# Reading a minibinder interface on a DUF4411 family protein

The surface our binder covers is a mostly helical patch on a DUF4411 family protein from Negativicutes, where hydrophobic side chains mingle with charged ones. The binder, an 82-residue miniprotein, meets it mainly through its first helix. All structures and binding effects here are computed, and none is measured.

Target sequence: MHYLLDSNTFINPKNEYYAFDIAPGFWSQLEEKMIAGHCKLIDAIEEEITKGNDDLKDWVKNIEKRTPQDFIFRAKEDAKVVEYYRQIAELVYRDTQFKPENKETFLSGADPWIIAAAKAWGDTVVTFEKMPPSNTMKVKIPDICKRMGVSYINLFEMMRKTGMVLKN

Starting binder: SKKEKIKIALDLAEIKAIRKLLRAFRAAEKGGGKDPKKSEEFFEFLLELISLLKDVLNNPTKEKIKKLFKAFKEFVDKYAKQ

In silico complex, binder last:
Amino acid sequence: MHYLLDSNTFINPKNEYYAFDIAPGFWSQLEEKMIAGHCKLIDAIEEEITKGNDDLKDWVKNIEKRTPQDFIFRAKEDAKVVEYYRQIAELVYRDTQFKPENKETFLSGADPWIIAAAKAWGDTVVTFEKMPPSNTMKVKIPDICKRMGVSYINLFEMMRKTGMVLKN
Amino acid sequence: SKKEKIKIALDLAEIKAIRKLLRAFRAAEKGGGKDPKKSEEFFEFLLELISLLKDVLNNPTKEKIKKLFKAFKEFVDKYAKQ
């Protein structure tokens, strides 16, 4: 019963829903779940969310500094994860409906890593993305999850399942 | 293990080859790139070589090794000239 967080499950709350100054309880509870390993932060996602030189980067780096155990899961060093990443890359490459630029955009980011890790570890992907229409030319997480037999939920569903209740 | 590290490296090489090909297609669509079909042929051949290497790595047999050597020779014959 473990959850892998995509980049937007950090970025959207920070920018829109649960700004650090408005909802610090969300971030402290998420930190607890991440350190405990229930809500996993993988290396590819940590790399993406720390590019921005903002309070999200500061938050992640502060946890890393304060936490003696390595709580970041090293997806890129796991042979099973890398094998599933290769399978996703080939599946996406050979699909004639996706535009090549959308294939490259997808493969350049952390999304294939999170799906591959979820497959290898039996985890659930957490994403705000929705299942696209069948004629889409864009590569979306829910579509690739379905093709790989990987479960996905949104952040609010994860919060309910893990007991992340935001108090006054 | 050494075998596991080699497998990781081969898988990553395949992913890198796919991404390079996709970038070539994107450049061609913008009108600034070289013909991606020649790049595609080269990378598809390279992907086949990687697949054959992984087959030998998993379970080496005389037949698999002969197949790898034949494919490697064809690759060298086709692409190694200057």

Each mutant is made from, and compared with, the best design so far, which we call the template. Edits always refer to binder positions.

## 1. I8→F/F25→R

Incorporating I8→F/F25→R is predicted to boost affinity. On helix 1, F8 keeps isoleucine's contacts with target A79 and V82 while offering a broader hydrophobic face. Position 25 gives up its packing on target P100, and the new arginine lies near the like-charged target K103. Elsewhere, binder R26 gains a salt bridge to target E104 as binder R19 loses one. This mutant alone cannot tell us which edit helps. Both enter the template.

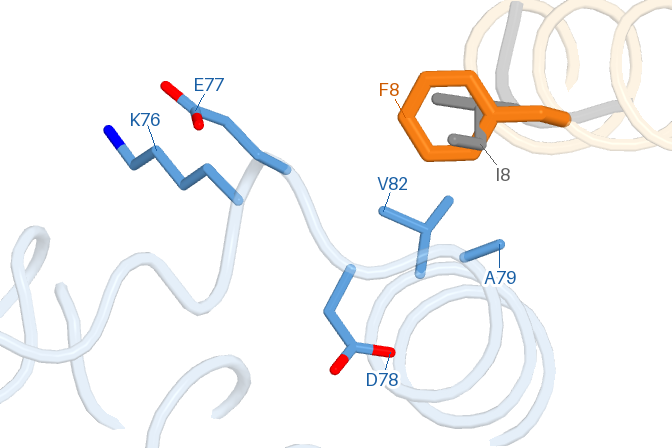
I8→F beside target E77, A79 and V82, with the old side chain gray, the new one orange and target residues blue. Each close-up shows one of several predicted models, with close polar atoms joined by dashes; the text goes by what most predictions agree on, which may be fewer bonds.

## 2. R23→K

Predicted affinity after R23→K stands about level with that of the template. The arginine, on helix 1, forms a salt bridge with target E104, which the shorter lysine only grazes. Retaining the positive charge may be enough, or the bridge may contribute little. We keep R23.

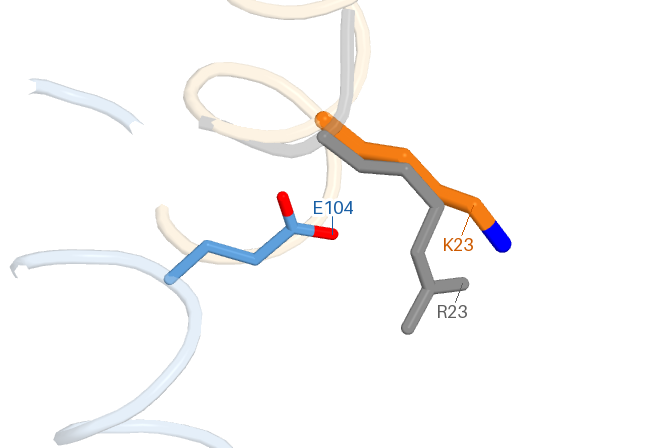
R23→K beside target E104.

## 3. R25→I/K54→E

Against the template, the R25→I/K54→E mutant loses heavily on predicted affinity. Previously, R25 lay near target K103, and K54, on helix 2, near target R86. Removing these like-charge pairings looks sensible on paper, but the mutant has no reliable bound structure, so we can neither read new contacts nor blame one edit. Both are discarded.

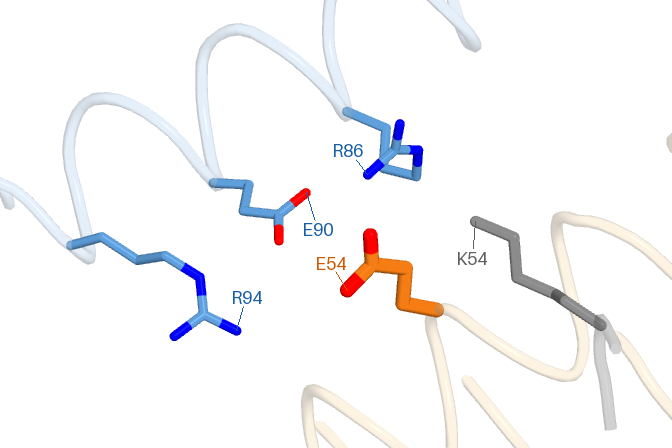
K54→E near target R86, E90 and R94, with the mutant laid onto the template's pose.

## 4. K54→R

With K54→R, the binder is expected to hold the target more tightly. The like charge of target R86 is still close, but R54 now also packs against that residue. Arginines can stack their flat guanidinium groups, and the added contact may outweigh the repulsion. R54 joins the template.

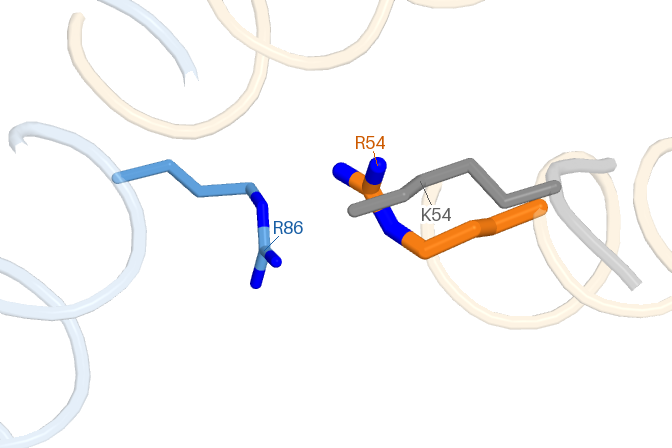
K54→R beside target R86.

## 5. E14→D/I18→V

In the E14→D/I18→V mutant, the modelled interaction with the target is weakened. Both edits shorten helix 1 side chains. D14 still touches target R86 and is no longer close to the like-charged E90. V18 retains target A89 and Y93 but loses E90. Further along, binder L22, R26 and E29 also lose contacts. Thinner packing may be responsible, as may the lower helix propensity of both new residues. Neither edit is kept.

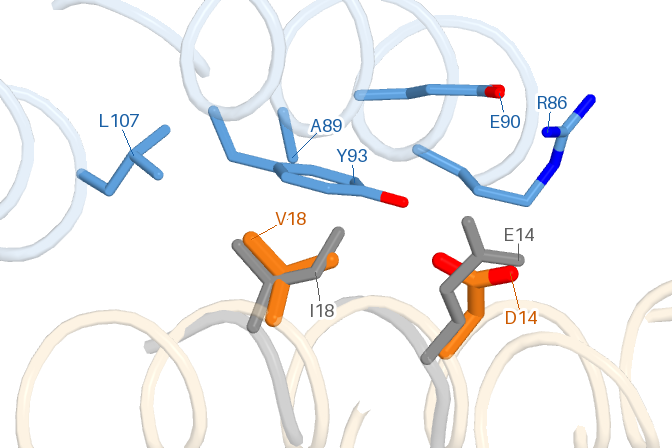
E14→D/I18→V among target R86, A89, E90 and Y93.

## 6. I15→V

Swapped into the template, I15→V boosts predicted binding. This central helix 1 position keeps target Y85 and R86 and, despite shrinking, adds A89. Binder F8 now reaches target E77, and binder L12 reaches target Y85 and W113, although a few peripheral contacts lapse. The smaller side chain plausibly lets this part of the helix settle closer. V15 is carried forward.

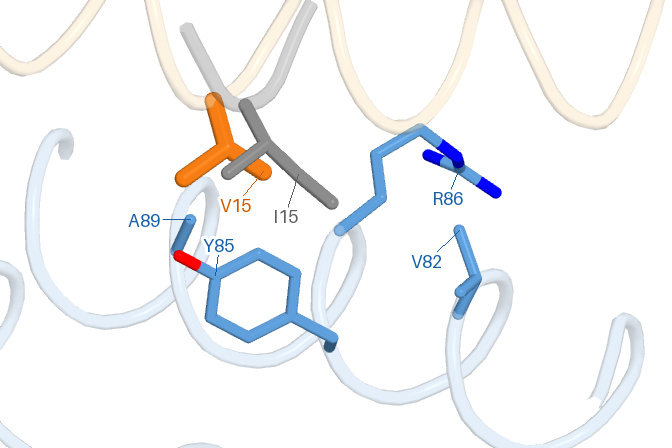
I15→V among target V82, Y85, R86 and A89.

## 7. F8→I

Incorporating F8→I is expected to reduce affinity. The restored isoleucine contacts target A79 and V82 but not E77, and a regained contact between binder E4 and target A79 does not compensate. Position 8 is now tested alone, and the ring's greater reach appears useful. F8 stays.

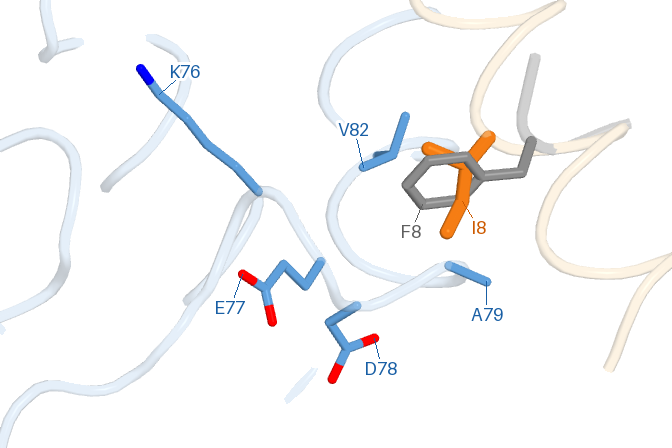
F8→I beside target E77, A79 and V82.

## 8. A80→I

Computed affinity after A80→I is roughly that of the template. Position 80 lies in a loop near the binder's C terminus, and neither side chain makes lasting contact with the target. The extra hydrophobic bulk seems to have no partner, and A80 remains.

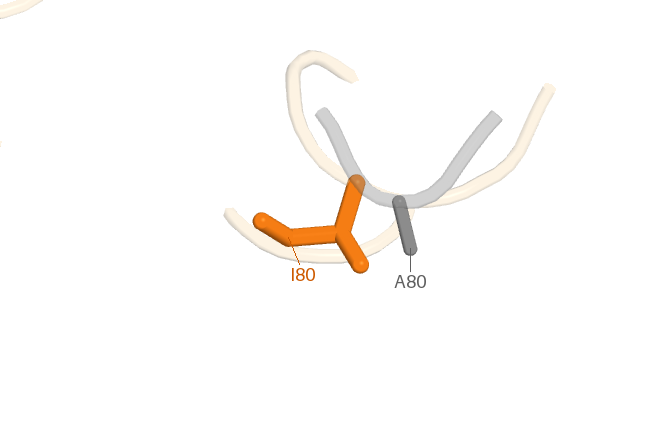
A80→I, with no target residue close enough to be drawn.

## 9. K66→E

Against the template, K66→E essentially ties on predicted affinity. This helix 3 position has no consistent target contact before or after the edit, which probably explains why even a charge reversal passes unnoticed. The template is unchanged.

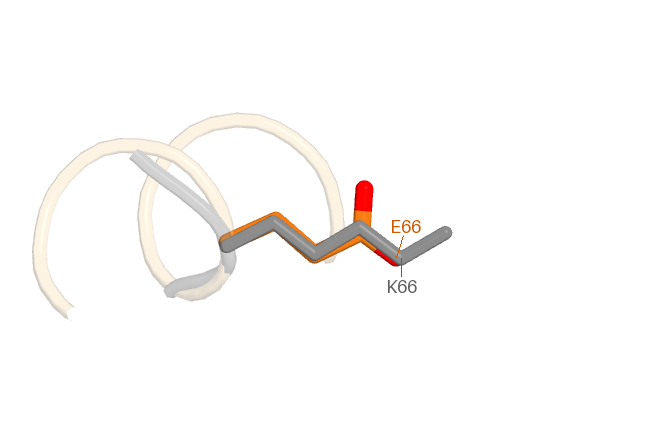
K66→E, with no target residue near enough to show.

## 10. L22→Y

With L22→Y, the binder is predicted to hold the target far more loosely. The leucine, on helix 1, nestles among target Y93, P100, K103 and E104; the long, charged side chains offer aliphatic stems to pack against. Tyrosine may be too large and rigid for this space, though the mutant yields no dependable pose in which to check. We keep L22.

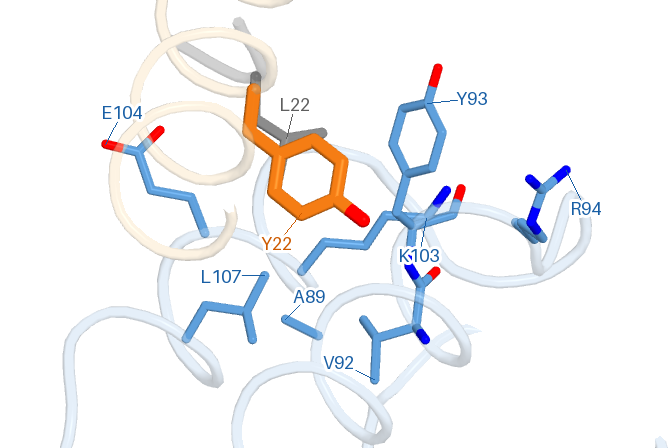
L22→Y near target Y93, K103, E104 and L107.

## 11. R23→K

In the R23→K mutant, now made in a template carrying R54 and V15, the modelled interaction is preserved. This time lysine reproduces both arginine's packing on target E104 and its salt bridge. Either basic residue appears to serve, and R23 stays.

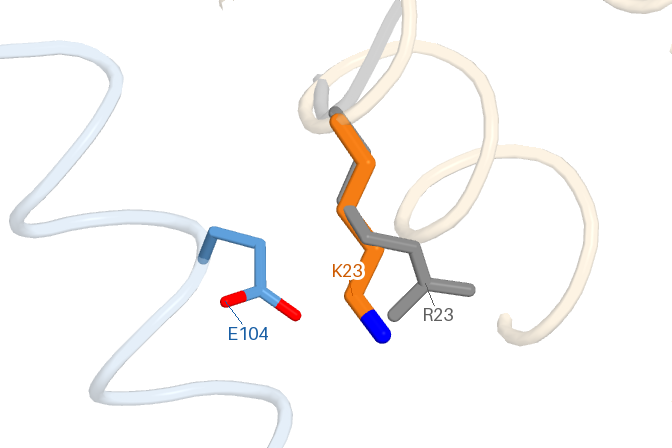
R23→K next to target E104.

## 12. L21→Y

Swapped into the template, L21→Y leaves predicted binding about the same. Both side chains pack from helix 1 onto target Y93. Binder F43 and E44 gain contacts with Y93, and E44 forms a salt bridge with target R94. Meanwhile, binder K7 loses its bridge to target E83, and binder R25 its hydrogen bond to Y93. Gains and losses may cancel. L21 is retained.

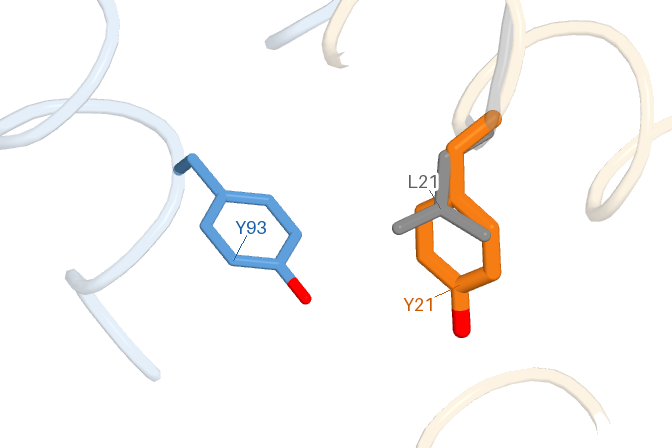
L21→Y beside target Y93.

## 13. F8→I/E44→D

Incorporating F8→I/E44→D is predicted to reduce affinity sharply. I8 again loses target E77 while keeping A79 and V82. On helix 2, E44 has no persistent target contact in the template, and D44 merely brushes target Y93. The drop exceeds that of F8→I alone, suggesting that D44 adds a cost in this combination, which the contacts do not explain. Both edits are dropped.

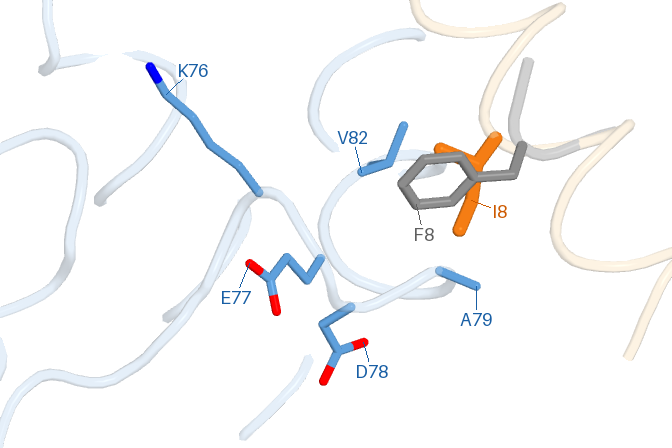
The F8→I edit of this mutant, beside target E77, A79 and V82.

## 14. F8→D

Predicted affinity after F8→D stands below that of the template. Like isoleucine, aspartate touches target A79 and V82 but misses E77. A carboxylate is a poor match for this hydrophobic spot with acidic neighbours. However, uncharged isoleucine also falls short, so loss of the large ring is the simpler shared explanation. F8 stays.

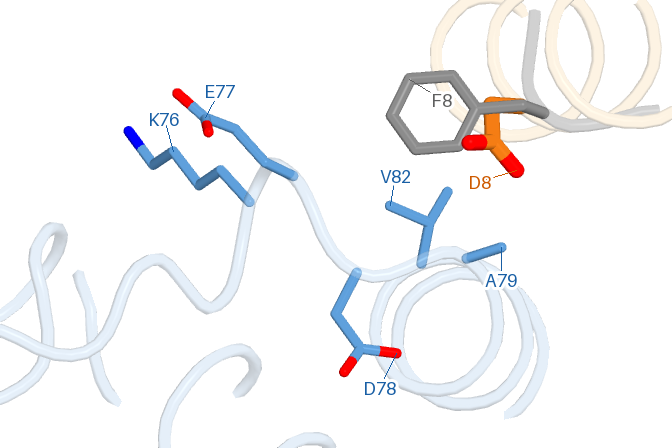
F8→D near target E77, D78, A79 and V82.

## 15. R23→F/R25→L

Against the template, R23→F/R25→L loses on predicted affinity. F23 cannot form a salt bridge and hardly meets target E104. L25 gives up arginine's hydrogen bond to target Y93 without finding another partner. Binder R26 picks up a bridge to E104, while binder L12 loses target W113. The lost polar contacts may explain the decline, but we cannot apportion it between the edits. Neither is adopted.

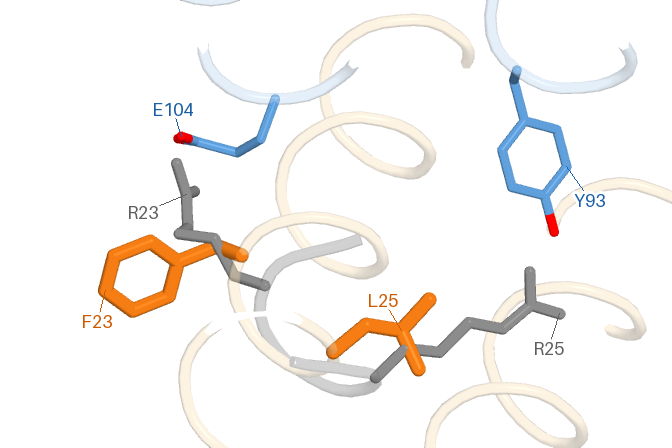
R23→F/R25→L with target Y93 and E104.

## What the predictions favor

The best design is mutant 6, which carries I8→F/I15→V/F25→R/K54→R. Its modelled interface is confident, and its predicted binding is far better than that of the starting design.

Final binder: SKKEKIKFALDLAEVKAIRKLLRARRAAEKGGGKDPKKSEEFFEFLLELISLLRDVLNNPTKEKIKKLFKAFKEFVDKYAKQ

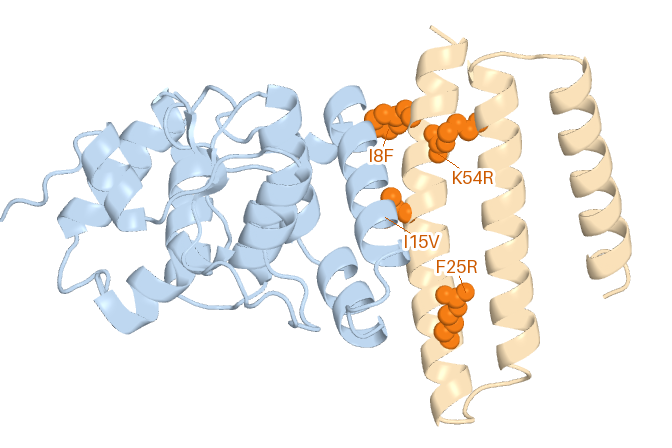
The final complex, with the target pale blue, the binder pale orange and side chains that differ from the start as orange spheres.

The predictions favor a hydrophobic stripe along binder helix 1, sized position by position. Use a large ring at 8 to span target E77, A79 and V82, a compact valine at 15 against target Y85, R86 and A89, and leucine at 22 between target Y93 and E104. Binder L12 and I18 complete the stripe, while 21 accepts leucine or tyrosine.

Around the stripe, they favor polar partners: arginine or lysine at 23 for target E104, and arginine at 54 against target R86. Arginine at 25, which hydrogen-bonds to target Y93, is worth retaining, though it is never tested alone. Binder K7, D11 and R19 form salt bridges with target E83, R86 and E104, respectively, but are untested.

Avoid isoleucine or aspartate at 8 and tyrosine at 22. On the weaker evidence of paired edits, be wary of shortening 14, 18 or 44, placing hydrophobic residues at 23 or 25, and reversing the charge at 54. The edits at 66 and 80, away from the interface, offer no predicted gain.